Substitutions in a minibinder against a transglycosylase SLT domain-containing protein

The target was a transglycosylase SLT domain-containing protein from Hyphomicrobiales.

Target sequence: MKRNRTRIDQATTASIGRKSRAAAPKPAAAGGSDQYSTIIERHAASNGVPVSLAKAVIMIESRFQPNQVGRAGEIGLMQIKPSTARMMGYSGSIKGLHDPETNIKYGMKYLAMAQNLGGGTTCGTILKYNAGHGAKRMNPISAAYCGKVKVQLAALGAPA

Starting binder sequence: MKVIFVDGSEVDVSPDIFENVVKKNDLIELAEVEMDEETEEANIYFTSPSMTKKEFLKLVAAQ

Here is the predicted structure of the unmutated complex.
């Protein structure tokens, strides 16, 4: 049996602009995840987010590349929009959001809020993260995002 | 992910392939999602008879 796909609208705060990155389709098997592990672990711990979930999101959003800019202006490792970072308390420049510490700090705050709203499940968290905090019903794009998160969690050996 | 068509036929598809097809072909509004509460596996139902398994597989091949 063979499988397939369909369209989306850009309805999320963090992830959709990454579509344009597909020009070089190989997943980065980058040791870059190790490069940022201390930063990720610190901000995940302070926000109550599982480190494995944070790493999965970063892999999906930027493949651990800090200089990514999405089509809707998403910035850096967690592909955070400047307006979202400001809502999380960021007061610096847009260019400053490329800094790995800064990006992960504010992206993790946003992911933590999504987790608090997500009803105790991974895919509930991803729905809120991908489709926005007001989203209540799973949609095909957020479901695909959660499927990708689950693949990454399995690859990290996370027992979930 | 499992994609289910009006005639009851099914196909398994990777999340990445599904996402690309759905985005490229404007099919988001034609599909409904059911999540399994225990496994968090997604079942995707195309509710239009015009989106058949054959048509969906053509869209995959056209990527």

Every structure and outcome described here was computed, and none was confirmed by experiment.

The first design changed L to V at position 57, in the binder's second helix, and tied with the starting design in predicted binding. Neither side chain made lasting contact with the target, which may explain why the smaller one was tolerated, although the binder's placement shifted. Leucine was retained.

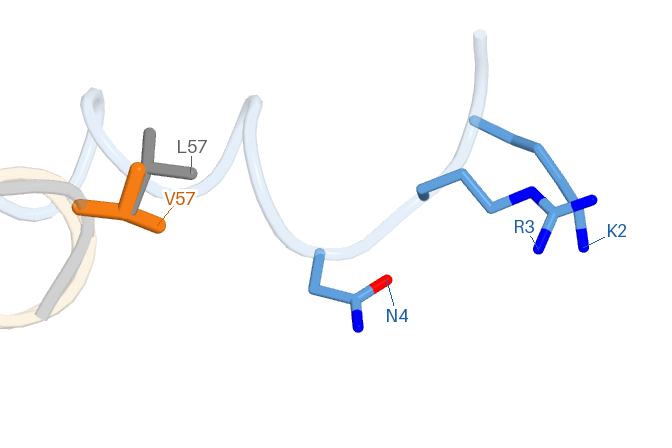
L to V at position 57, with the old side chain in gray, the new one in orange and target residues K2, R3 and N4 in blue. Here and below, any dashes link polar atoms that lie close in one sampled model; the text follows the consensus of the predictions, so the two can differ.

With M to I at position 35, in the third strand, predicted binding deteriorated sharply from the start. Methionine had lain against the target's C123 and M138, whereas isoleucine reached only M138, and the binder moved. The two are similarly hydrophobic, so the shorter, branched shape of isoleucine was the probable cause. The substitution was dropped.

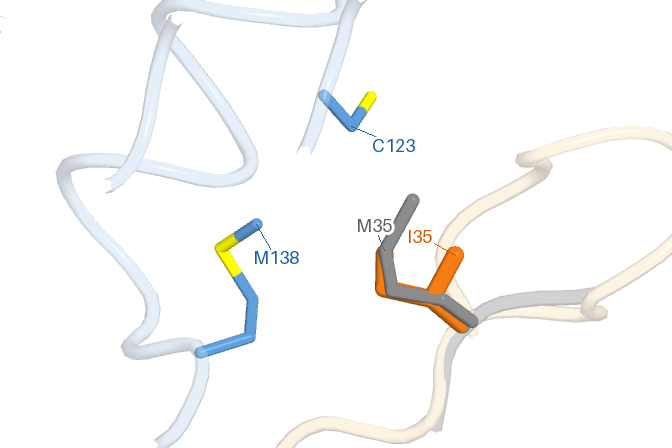
M to I at position 35, with target residues C123 and M138.

Following N to T at position 43, in the fourth strand, the target was predicted to be bound better than by the starting design. The binder settled differently, but neither residue touched the target consistently, so direct contacts did not explain the gain. Threonine generally suits strands and may have helped indirectly. This became the best design so far.

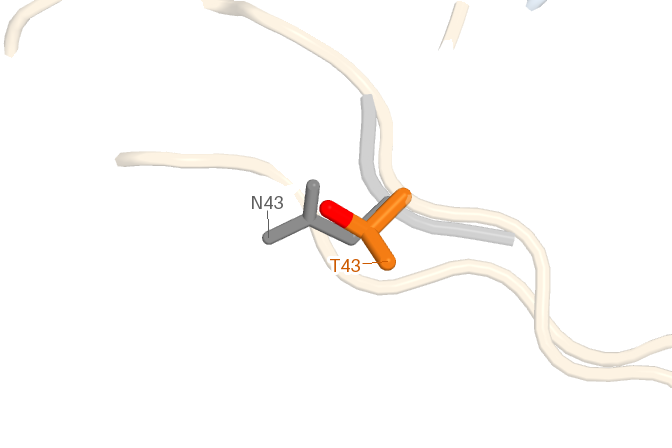
N to T at position 43, with no target residue near enough to be drawn.

For predicted binding, E to Q at position 40, also in the fourth strand, was harmful relative to the best design so far. Glutamate had hydrogen bonded to the target's T121 and to the backbone of T122 and C123. Glutamine kept the bonds to T121 and C123 but lost hold of T122. Binder P15 also parted from target A144, and binder V22 from target I141. T122 and C123 lay at the start of a target helix, where exposed backbone NH groups commonly welcome a negative charge, so a neutral amide was plausibly a poorer partner. Glutamate stayed.

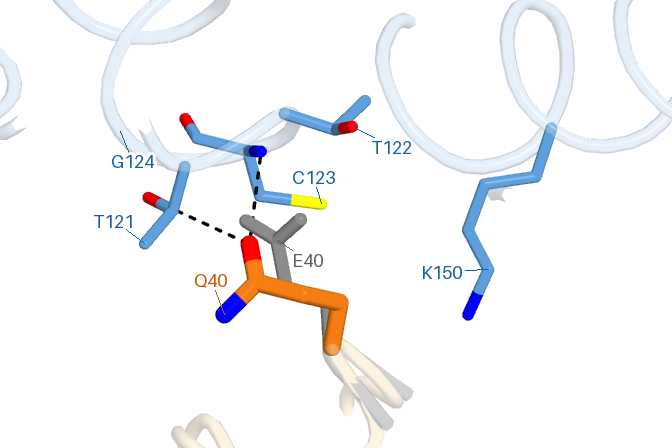
E to Q at position 40, with target residues T121 to G124 and K150, the old binder overlaid on the new pose.

The binding outlook for K to M at position 23, in the first helix, was predicted to be strongly negative against the best design so far. Lysine had rested on the target's I141. Methionine might seem a natural partner for isoleucine, but the variant could not be placed reliably on the target, leaving no contacts to explain the loss. Lysine was kept.

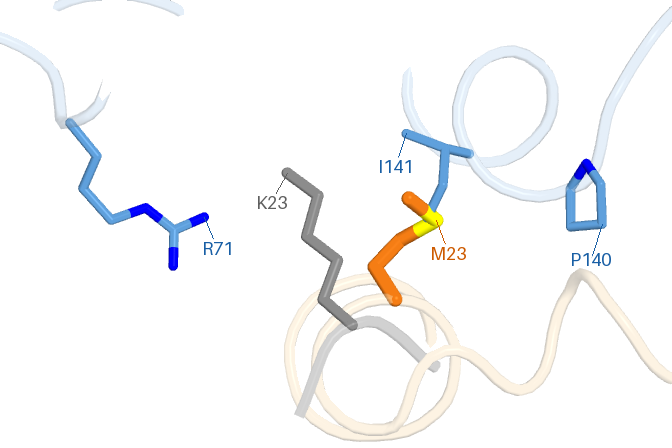
K to M at position 23, with target residues R71, P140 and I141, the variant overlaid on the earlier pose.

Set against the best design so far, K to E at position 54 produced a tie in modelled binding. The binder shifted, but this second-helix position stayed out of regular contact with the target whichever charge it carried, which probably made the reversal harmless. It was not carried forward.

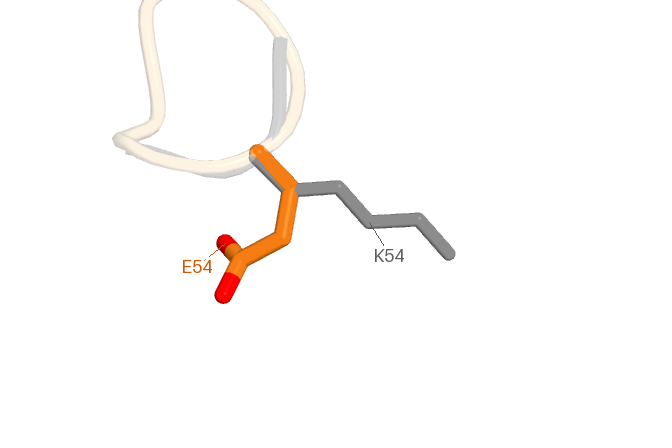
K to E at position 54, the old binder overlaid on the new pose, with no target residue near enough to be drawn.

With M to A at position 35, computed binding fell far below that of the best design so far. Alanine reached neither C123 nor M138 of the target. The binder moved, its V22 left target I141, and its E40 lost the hydrogen bond to target T121. As with isoleucine, the side chain seemed too short for this nonpolar patch, and the design was discarded.

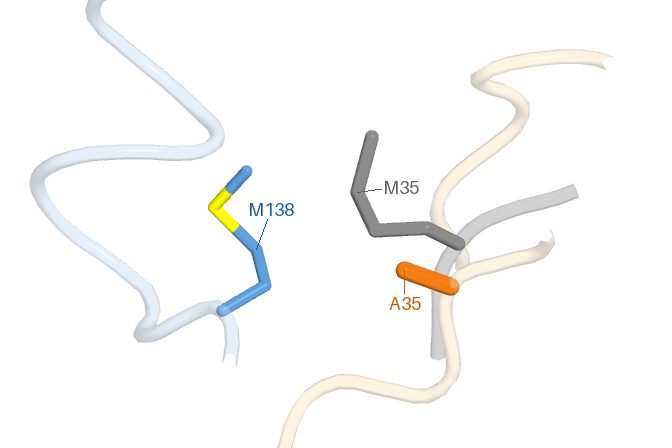
M to A at position 35, with target residue M138, the old binder overlaid on the new pose.

Following M to Y at position 35, the target was expected to be bound worse than by the best design so far. Tyrosine still touched both C123 and M138 of the target, perhaps the reason it cost less than isoleucine or alanine. The binder was repositioned, however. Its A31 gained contact with target P140, but its V22 and V33 lost target I141 and A143 respectively, and its T39 lost a backbone hydrogen bond to target K150. The rigid ring apparently supplied reach at the expense of the surrounding fit, and methionine remained.

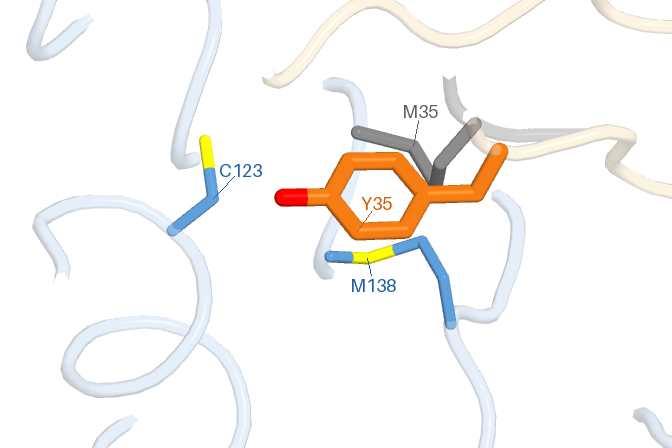
M to Y at position 35, with target residues C123 and M138, the old binder overlaid on the new pose.

For predicted binding, E to H at position 40 together with E to N at position 41 was very harmful compared with the best design so far. Histidine lay against target T121 and kept the backbone bond to target K150, but made none of glutamate's hydrogen bonds at the helix start. Asparagine hydrogen bonded to K150, which binder E41 had only grazed. The binder also shifted, and its V22 left target I141. The missing bonds at position 40 were the likelier cause, though the substitutions were not tested separately. Neither was kept.

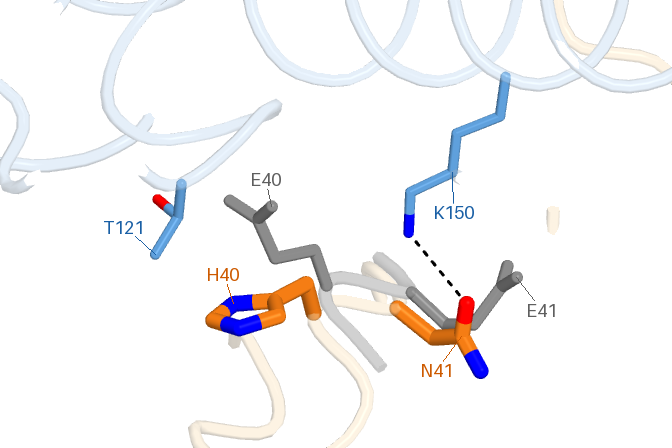
E to H at position 40 and E to N at position 41, with target residues T121 and K150, the old binder overlaid on the new pose.

For E to S at position 10 combined with I to A at position 28, the predicted binding outlook was positive relative to the best design so far. Position 10, in the second strand, had no persistent target contact before or after. In a binder loop, I28 had pressed against the target's P140 and I141, which alanine merely brushed. Reduced contact offered no evident reason for a gain, and neither substitution could be credited alone. Both joined T43 in the new best design so far.

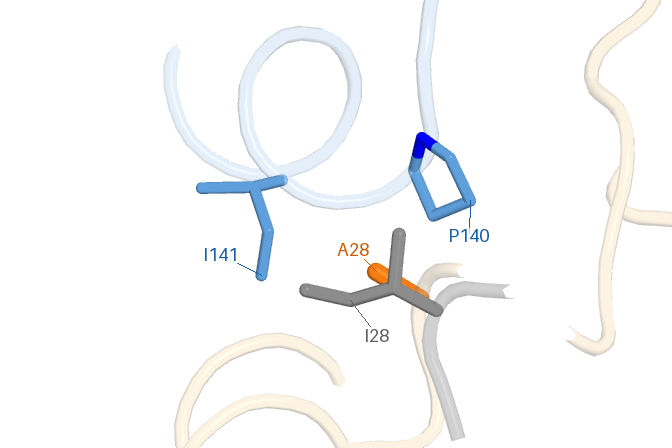
I to A at position 28, with target residues P140 and I141.

When P to E at position 15 was compared with the best design so far, the predicted advantage lay with the existing design. Proline, in the binder's first helix, had fitted against the target's A144, G147 and K148. Glutamate kept A144 and G147 but lost K148, forming no salt bridge despite the opposite charge. A compact ring probably suited this surface of small residues better, and proline stayed.

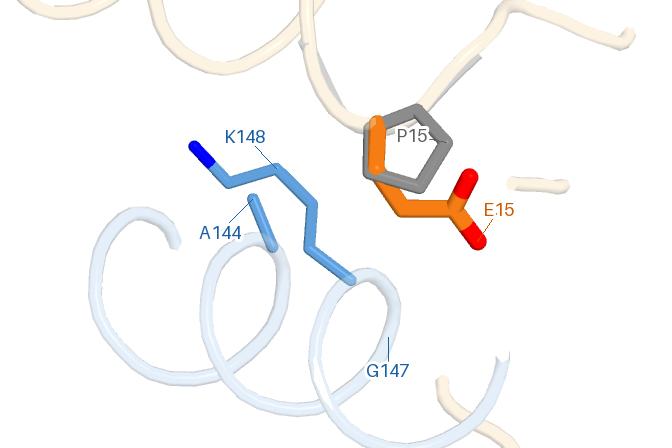
P to E at position 15, with target residues A144, G147 and K148, the old binder overlaid on the new pose.

With F to A at position 18 and E to W at position 40, predicted binding deteriorated severely versus the best design so far. Phenylalanine had covered the target's P140, and glutamate had bonded to the target backbone at T122 and C123. No dependable arrangement of the new complex emerged. Removing an aromatic contact or replacing a carboxylate with a bulky ring could each have contributed, and both substitutions were dropped.

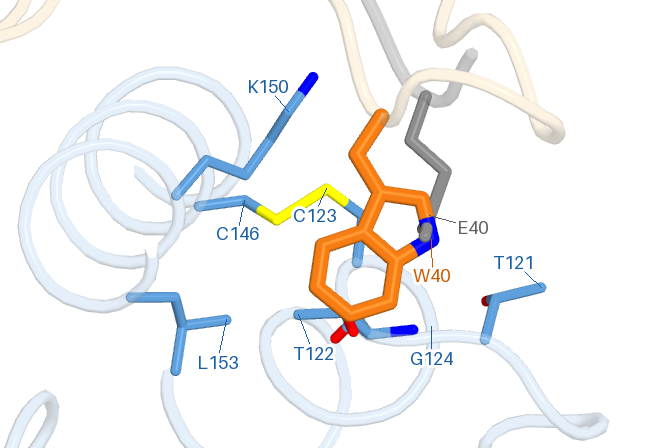
E to W at position 40, with target residues including T121, T122, C123 and K150, the variant overlaid on the earlier pose.

Following A to W at position 42, in the fourth strand, the target was predicted to be bound far worse than by the best design so far. Alanine had scarcely reached target A143, while tryptophan contacted C123, M138 and A143. In the shifted complex, however, the binder's V33 lost A143, its M35 lost M138, and its T39 lost the backbone bond to target K150. The large ring appeared to displace its neighbors from surface they already covered. Alanine was retained.

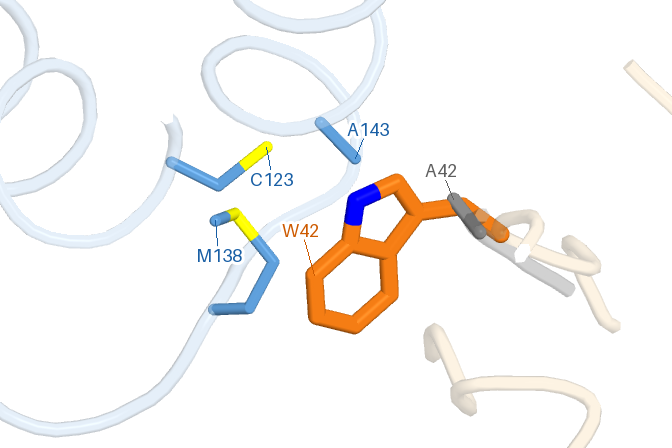
A to W at position 42, with target residues C123, M138 and A143.

For modelled binding, A to N at position 31, in the third strand, was detrimental relative to the best design so far. Asparagine sat against the target's P140, which alanine had only skimmed. A polar amide may have given up contact with water for little return from the nonpolar proline ring. The substitution was not kept.

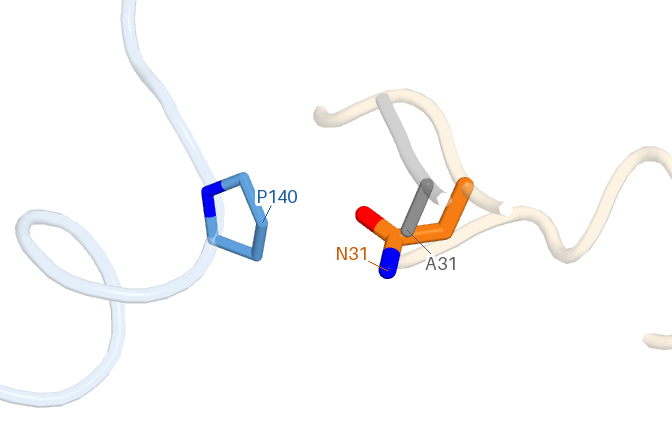
A to N at position 31, with target residue P140.

The predicted binding outlook for E to D at position 19, in the first helix, was neutral against the best design so far. Aspartate preserved the contact with target A144 and the salt bridge to target K148, and also leaned on that lysine. The binder adjusted, bringing its A28 against target I141. Either length of acid seemed adequate, and glutamate remained.

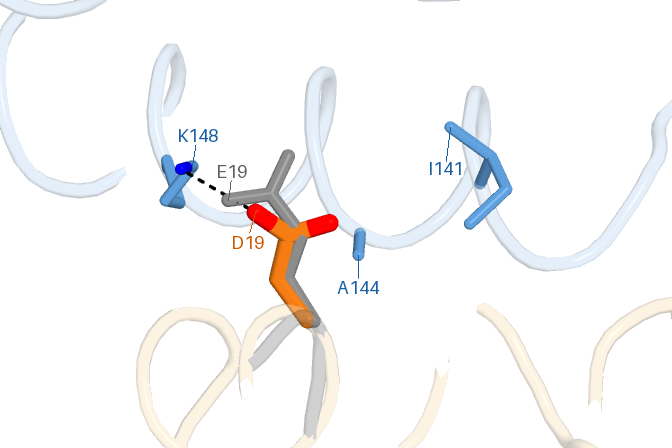
E to D at position 19, with target residues I141, A144 and K148, the old binder overlaid on the new pose.

Against the best design so far, E to D at both positions 40 and 41 gave a tie in predicted binding. Although the binder shifted, its D40 preserved the hydrogen bonds to the target backbone at T122 and C123, consistent with a preference for a carboxylate there. Both aspartates formed salt bridges with target K150, but the pair brought no net gain and was not adopted.

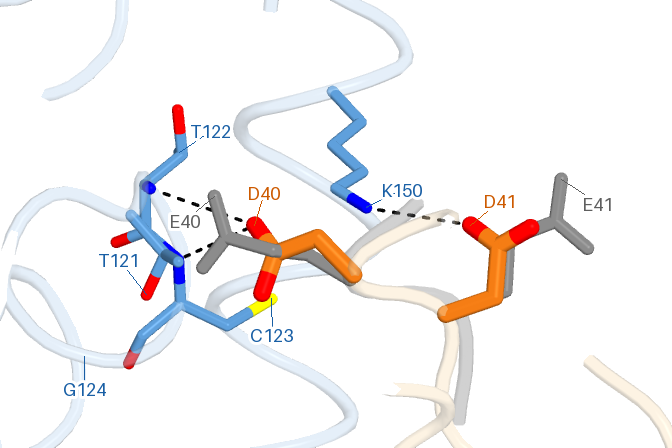
E to D at positions 40 and 41, with target residues T121 to G124 and K150, the old binder overlaid on the new pose.

The best design overall carried E to S at position 10, I to A at position 28 and N to T at position 43. It was predicted to bind better than the start, with a confidently modelled interface.

Final binder sequence: MKVIFVDGSSVDVSPDIFENVVKKNDLAELAEVEMDEETEEATIYFTSPSMTKKEFLKLVAAQ

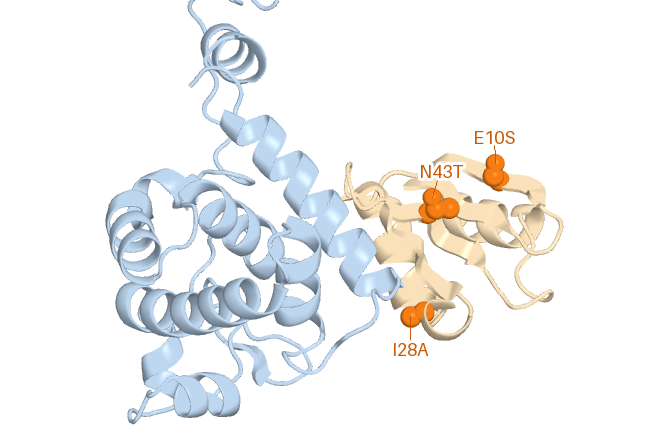
The final complex, with the target in pale blue, the binder in pale orange and side chains that differ from the start as orange spheres.

The predictions favored a carboxylate at binder position 40, facing the target backbone at T122 and C123, and a long, flexible, nonpolar methionine at position 35, spanning target C123 and M138. Along the binder's first helix they favored proline at 15 and lysine at 23, and accepted either acid at 19 opposite target K148. Binder M1, F18, V22 and V33 added nonpolar contacts between target M138 and A144, and binder T39 and E40 made backbone hydrogen bonds to target K150, though these contributions were not isolated.

The changes to avoid, on these predictions, were removing the charge at 40, shortening or stiffening the side chain at 35, adding a bulky ring at 42 and placing an amide at 31. Added contacts did not reliably help, and the computed gains came from substitutions that left the central contacts in place.